The target is a bacteriocin immunity protein from Lacticaseibacillus.

Target sequence: MDISKKLSEQQQSVSDLIHELYNCLAQADDPKTKDIRESLMRAYQHIGQRDPVVVANKLANYLHFTGYNEKIKFTESELELITQISQIGQHAGLNGSYRAWYGDKSQF

Starting nanobody, numbered sequentially along its chain: QVQLVESGGALVQPGGSLRLSCAASGRTSGISTMRWYRQAPGKEREWVAYIPRGDFPPLYEDSVKGRFTISRDDARNTVYLQMNSLKPEDTAVYYCAAVRIVGGVRYFYWGQGTQVTVSS

Here is the predicted structure of the unmutated complex.
Amino acid sequence: MDISKKLSEQQQSVSDLIHELYNCLAQADDPKTKDIRESLMRAYQHIGQRDPVVVANKLANYLHFTGYNEKIKFTESELELITQISQIGQHAGLNGSYRAWYGDKSQF
Amino acid sequence: QVQLVESGGALVQPGGSLRLSCAASGRTSGISTMRWYRQAPGKEREWVAYIPRGDFPPLYEDSVKGRFTISRDDARNTVYLQMNSLKPEDTAVYYCAAVRIVGGVRYFYWGQGTQVTVSS
């Protein structure tokens, strides 16, 4: 099995979801989603240098956290896209927290 | 249903250029991305280039960066692959693909392919 073909296919899958979610949010043009849209574009631009499963995990956590904090009402289509990103990210082997992943301290 | 028809494949010498076209018809509203793949004899199909709708930049497989350019004409529902500096290893059947995303689900549609042969 060619490992590079596998990563390229996963990169394309995550890129599709990122791109479509961005376009849905951009059509609504809600200023509350500006930081989300910028983060989606950065993730898309860097997908070739990243593990796509890890990108999906970090994006899902970010989207859920930021959506809650900014009181964003995602549409049903947007929620379906976020759910698909989250499902891909669940296989990252991370505990699902950005702070827990970076906040590893010696007392733990 | 989406139908895709590729054209432009030919026999060319190394260093030559070709432009492939992929015309989409049918239920083309909602096509999220258009892509090119290729398959050399006895090899697995591999991704070549990817162009999403909107302002997102295209993505390329590393071996074609700087030589191939994907572009689109939305008025004609057509995607192009400009291939420059062709090498024998670019010999393959080139396939166009379209992806629609409906309710978060991806639907893939494929053309029948066009043969590109790079030979001295």
């Amino acid at each position: 099995m060619d490992i590079s073909k596998k990563l390229s296919e996963q990169q394309q899958s995550v890129s599709d979801l990122i791109h479509e979610l961005y376009n849905c949010l951009a059509q609504a043009d809600d200023p509350k989603t500006k930081d989300i849209r910028e983060s989606l574009m950065r993730a898309y631009q860097h997908i070739g240098q990243r593990d796509p499963v890890v990108v999906a995990n970090k994006l899902a956590n970010y989207l859920h956290f930021t959506g809650y904090n900014e009181k964003i009402k995602f549409t049903e289509s947007e929620l379906e896209l976020i759910t698909q990103i989250s499902q891909i990210g669940q296989h990252a082997g991370l505990n699902g927290s950005y702070r827990a992943w970076y906040g590893d301290k010696s007392q733990f | 249903q989406v139908q895709l028809v590729e054209s432009g494949g030919a026999l060319v010498q190394p260093g030559g250029s070709l432009r492939l076209s992929c015309a989409a018809s049918g239920r083309t509203s909602g096509i999220s991305t258009m892509r090119w793949y290729r398959q050399a004899p006895g090899k697995e199909r591999e991704w070549v280039a990817y162009i999403p709708r909107g302002d997102f930049p295209p993505l390329y497989e590393d071996s074609v960066k700087g030589r191939f350019t994907i572009s689109r004409d939305d008025a004609r529902n057509t995607v192009y692959l400009q291939m420059n500096s062709l090498k024998p290893e670019d010999t393959a059947v080139y396939y166009c693909a379209a992806v629609r995303i409906v309710g978060g689900v991806r639907y893939f549609y494929w053309g029948q392919g066009t043969q590109v042969t790079v030979s001295s």

All structures and outcomes here are computed predictions, and none is a measurement.

The first round makes the binder substitutions R53Y, G103S and G104K. In CDR2, R53 touches target H19 and N23 and forms a salt bridge with E20, while the CDR3 glycines only graze the patch around target E80. The variant is predicted to bind far worse and has no reliable pose. Losing the salt bridge or loop flexibility may contribute, but the effects cannot be separated. The starting design remains the reference, the best design so far.

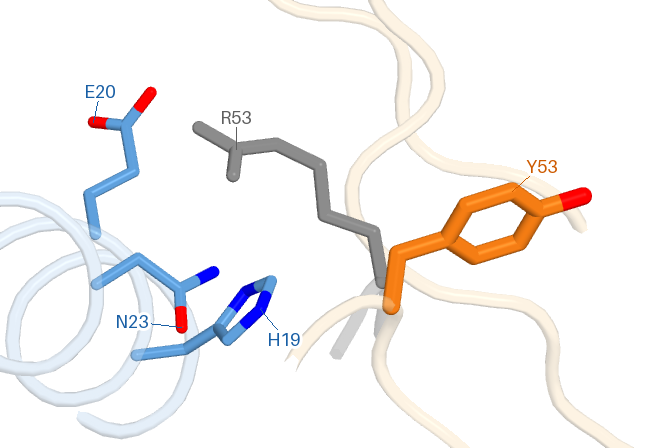
R53Y beside target H19, E20 and N23, with the old side chain gray, the new one orange and target residues blue. Only one of the repeated predictions is pictured each time, with dashes for its possible hydrogen bonds; the text follows the consensus of the predictions, so the two can differ.

Round two combines V102S and R106F in CDR3. V102 has no lasting contact, whereas R106 hydrogen-bonds to target S13 and pairs with the charge of D16. These substitutions are expected to leave the binder less able to bind, and they are dropped. No dependable pose emerges, though removing a positive partner for target D16 is a plausible cost.

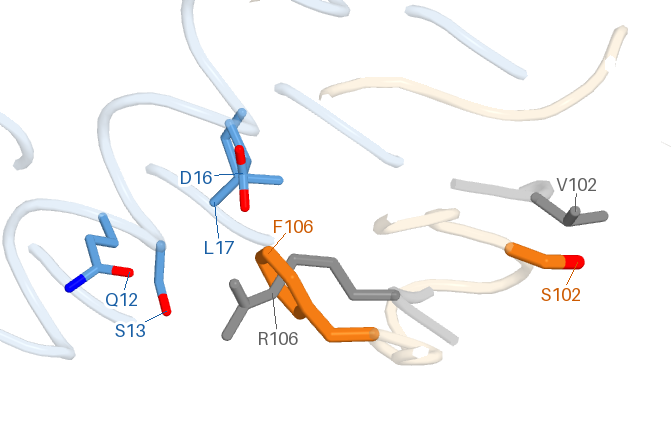
R106F and V102S with target Q12, S13, D16 and L17.

Round three tries D55P alone, at a CDR2 position with no consistent target contact. The modelled interaction is strengthened, and this variant becomes the reference. P55 now rests against target Y22, although binder R53 loses its salt bridge to E20 and its packing against N23. Proline probably offers the aromatic ring a better nonpolar surface than aspartate does, and it may also steady the loop.

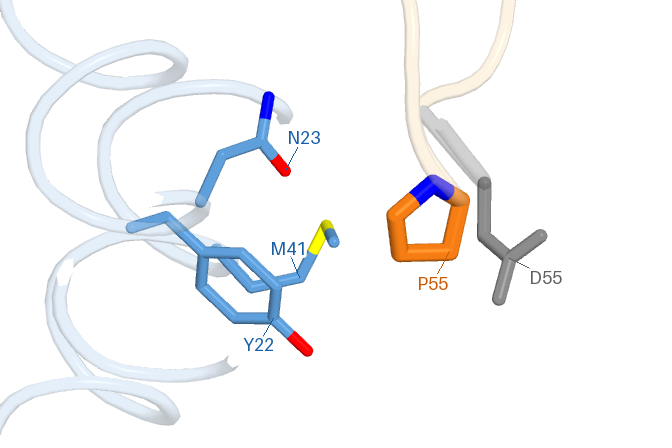
D55P with target Y22, N23 and M41.

Round four pairs S32Y with F56S. S32 in CDR1 hydrogen-bonds to target E20, and F56 in CDR2 nestles among target H19, Y22, M41 and Y44. Predicted binding is far worse, so the reference stands. The variant cannot be placed reliably. Serine would leave the phenylalanine's space largely empty, and tyrosine could crowd position 32.

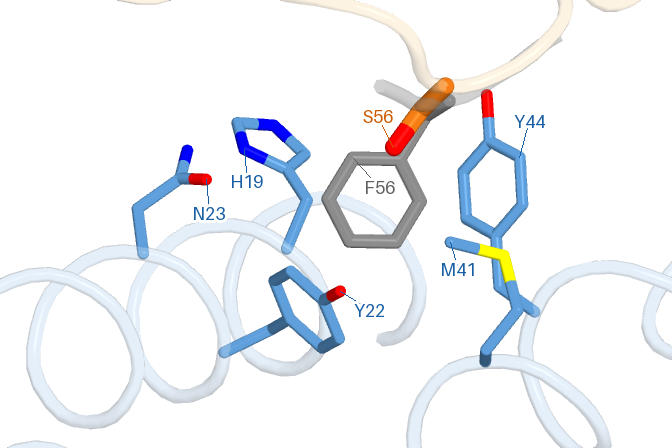
F56S laid onto the earlier pose, with target H19, Y22, M41 and Y44.

Round five makes F56Y and G104P. F56 occupies that same largely aromatic patch, and G104 brushes target L17, L81 and Q84. The pair is expected to leave the binder much less able to bind and is discarded. With no trustworthy pose, the cause stays open: the added hydroxyl may fit poorly, or proline may distort CDR3.

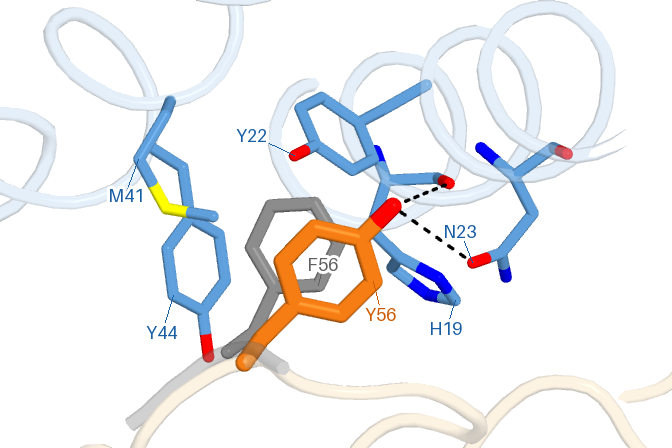
F56Y with target H19, Y22, M41 and Y44.

Round six introduces L59V and R106H. L59 in CDR2 leans on target Y44, and R106 forms a salt bridge with target D16. The computed interaction is greatly weakened, and neither is kept. V59 touches target L7 instead of Y44. H106 contacts target S13 and hydrogen-bonds to D16, while binder Y50 loses part of its hold on D16 and H19. A shorter side chain at 59 and a mostly neutral one at 106 may together shift the binder on the target.

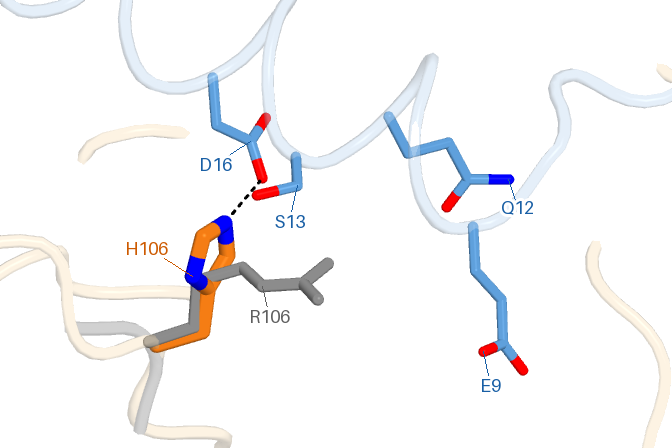
R106H with target E9, Q12, S13 and D16.

Round seven tests R106F alone, replacing the arginine that pairs with target D16. The variant is predicted to bind worse, leaving the reference unchanged. F106 lies against target D16 and L17, binder T33 gains a hydrogen bond to D16, and binder R53 recovers its salt bridge with E20. In this setting, those gains apparently do not repay the lost charge pair.

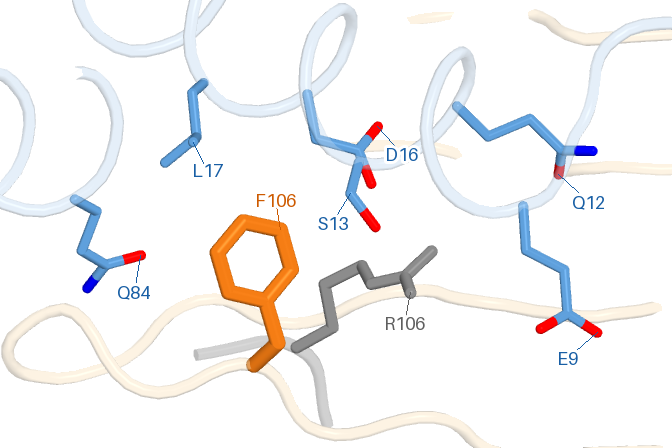
R106F with target S13, D16, L17 and Q84.

Round eight combines R35N, G103D and R106K. R35 in CDR1 hydrogen-bonds to target Q12, both arginines pair with target D16, and G103 skims target E80 and Q84. The set is expected to leave the binder far less able to bind and is not retained. No reliable pose results. Charge is a possible explanation, since the variant removes a positive partner of D16 and adds an acid near E80.

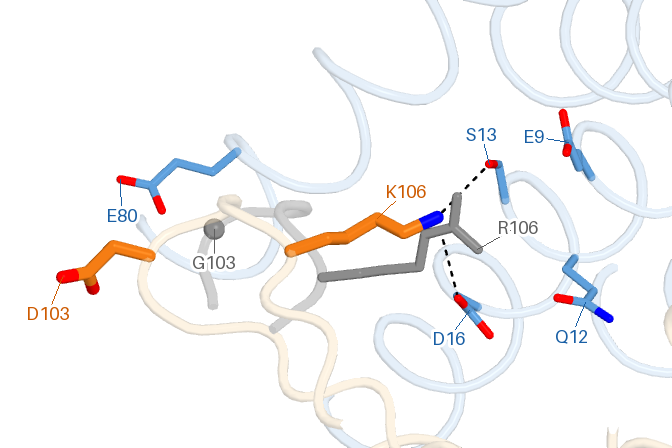
R106K and G103D with target Q12, S13, D16 and E80.

Round nine makes T33S and L59Q. T33 in CDR1 touches target H19, and L59 sits against target Y44. The predicted interaction is strengthened, and both substitutions enter the reference. Q59 keeps the Y44 packing and adds hydrogen bonds to target Q11, S15 and Y44. S33 hydrogen-bonds to target D16, and binder R53 regains its salt bridge with E20. Glutamine's amide seems well suited to polar groups that leucine cannot satisfy, although the gain belongs to the pair.

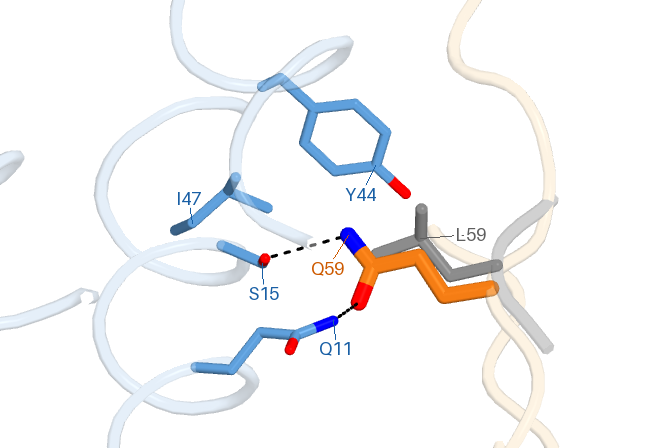
L59Q with target Q11, S15, Y44 and I47.

Round ten tries G30S, P55E and the reversion Q59L. G30 in CDR1 has no regular contact, P55 rests on target Y22, and Q59 bonds to target Q11, S15 and Y44. Modelled binding is far worse, so the reference holds. S30 stays uninvolved, E55 hydrogen-bonds to target Y22 and touches M41, and L59 keeps only the Y44 packing. Binder P52 also loses contact with Y44. Giving up the glutamine's hydrogen bonds and the proline's rigidity probably outweighs what glutamate adds.

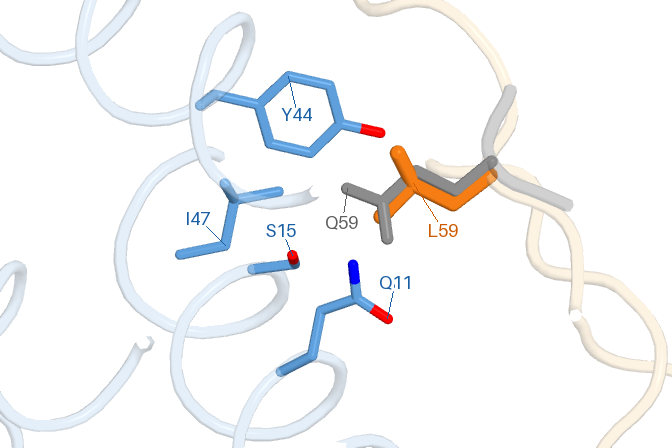
Q59L with target Q11, S15, Y44 and I47.

Round eleven changes CDR3 with I101L, R106F and F108I. I101 touches target D16 and E20, R106 engages target S13 and D16, and F108 has no persistent contact. The trio is expected to leave the binder better able to bind, and it becomes the reference. F106 spreads across target D16, L17, E20 and L81, L101 touches only E20, and I108 stays off the interface. Binder R35 and Y37 lose their hydrogen bonds to target Q12. Since R106F alone is unfavorable in round seven, context appears to matter. The new neighbors may let the ring settle toward L81, but the substitutions inherited from round nine could also contribute.

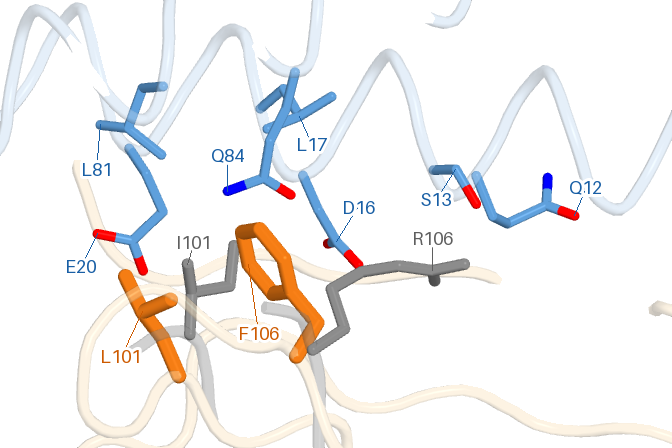
R106F and I101L with target D16, L17, E20 and L81.

Round twelve pairs S33R with L101V. S33 hydrogen-bonds to target D16, and L101 lies against target E20. The modelled interaction is greatly weakened, and the pair is dropped. There is no dependable pose. Arginine may be too large for position 33 despite the nearby acid, and valine may fall short of E20.

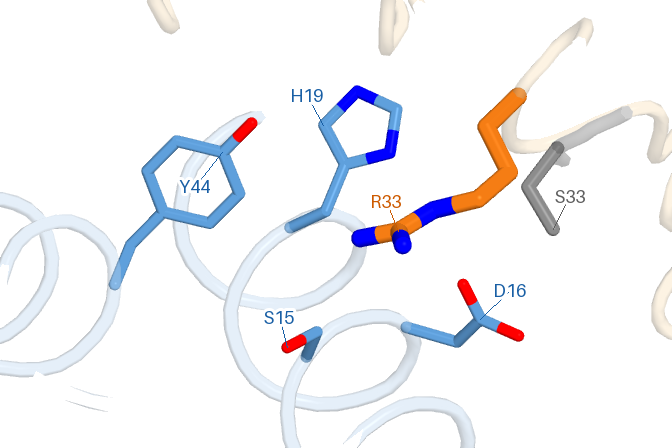
S33R with target S15, D16, H19 and Y44.

Round thirteen makes G103K and G104H. G103 grazes target E80, and the backbone of G104 hydrogen-bonds to target Q84. Predicted binding is about the same, so the reference keeps its glycines. K103 finds no lasting partner, while H104 preserves the backbone bond and touches target S77 and E80. These added contacts may be too peripheral to count for much.

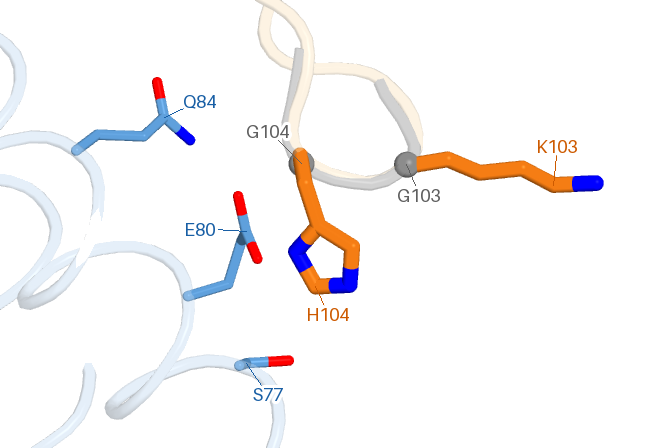
G104H and G103K with target S77, E80 and Q84.

Round fourteen introduces Y50Q and F56N in CDR2. Y50 lies across target Q12, S15, D16 and Y44 and hydrogen-bonds to D16 and H19, while F56 contacts target H19, Y22, M41 and Y44. The changes are expected to leave the binder far less able to bind and are discarded. No credible pose remains. Smaller amides probably cannot replace the broad packing of these rings, though their separate shares are unknown.

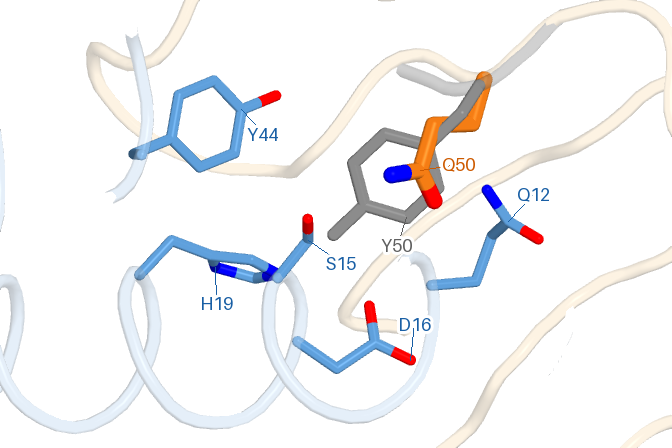
Y50Q laid onto the earlier pose, with target Q12, S15, D16, H19 and Y44.

Round fifteen tests G103S alone, where glycine makes only glancing contact with target E80. The computed interaction is preserved, and the reference stays. S103 has no consistent partner, which suggests a tolerant position. It also hints that the loss in round one comes from R53Y or G104K, although the background differs.

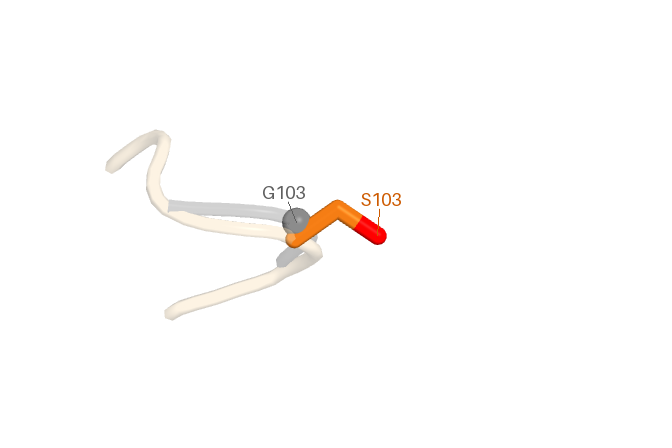
G103S, with no target residue close enough to be drawn.

Round sixteen combines P52N and G54L in CDR2. P52 sits against target H19 and Y44, and G54 just reaches target N23. The variant is predicted to bind far worse and is set aside. It has no reliable pose to explain the loss. Proline and glycine often shape turns, so replacing them may disturb the loop that presents binder F56.

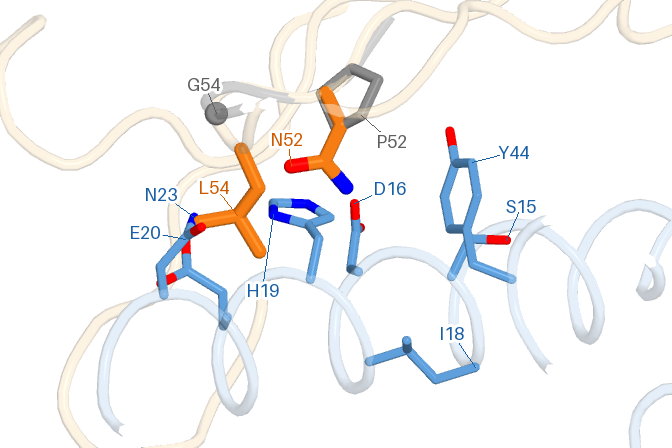
P52N and G54L laid onto the earlier pose, with target H19, N23 and Y44.

Round seventeen makes S33T, G104Y and F106Y. S33 bonds to target D16, the G104 backbone bonds to target Q84, and F106 covers target D16, L17, E20 and L81. These substitutions are expected to leave the binder much less able to bind, and none is kept. The pose is unresolved. A hydroxyl at 106 may sit poorly beside the target's leucines, or added bulk at 33 or 104 may interfere.

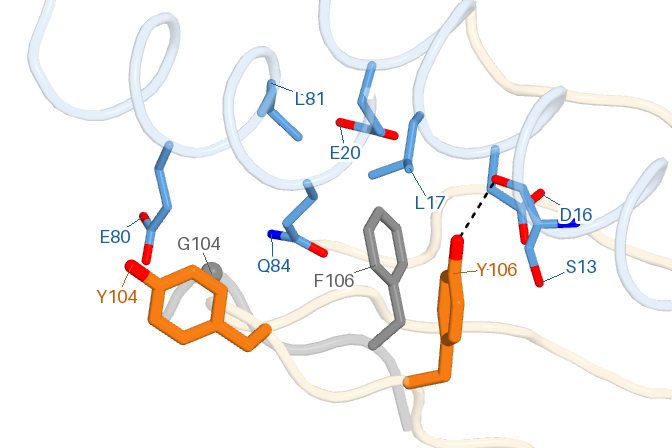
F106Y and G104Y with target D16, L17, E20, L81 and Q84.

The best design overall is the reference from round eleven, carrying T33S, D55P, L59Q, I101L, R106F and F108I. It is predicted to bind far better than the start, and its interface is modelled with confidence.

Final sequence: QVQLVESGGALVQPGGSLRLSCAASGRTSGISSMRWYRQAPGKEREWVAYIPRGPFPPQYEDSVKGRFTISRDDARNTVYLQMNSLKPEDTAVYYCAAVRLVGGVFYIYWGQGTQVTVSS

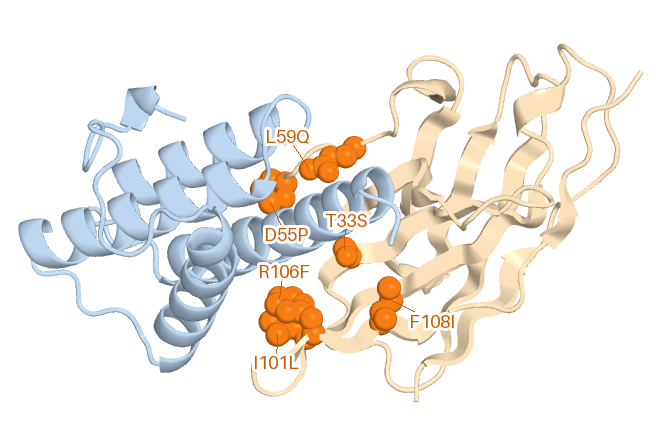
The final complex, with the target pale blue, the binder pale orange and side chains that differ from the start as orange spheres.

The predictions favor a binder whose CDR2 lays rings against target H19, Y22, M41 and Y44. That means aromatic Y50 and F56, supported by prolines at 52, 55 and 57. At binder position 59 they favor glutamine, which can both rest on target Y44 and hydrogen-bond to Q11 and S15. The target's acids are best met by polar or positive partners: binder S33, R35 and Y50 for D16, and binder S32 and R53 for E20. In CDR3, phenylalanine at 106 suits target L17 and L81, but it is favored only in the design that also carries L101, I108, S33 and Q59. Binder position 103 accepts serine or lysine, and 104 keeps its backbone bond to target Q84 as either glycine or histidine.

The predictions disfavor designs that make binder positions 50 and 56 smaller or more polar, put bulk at 32 or 33, replace P52 and G54, or remove the arginines at 35 or 53. These warnings all come from combined substitutions, so they mark risky positions without establishing the cost of any single change.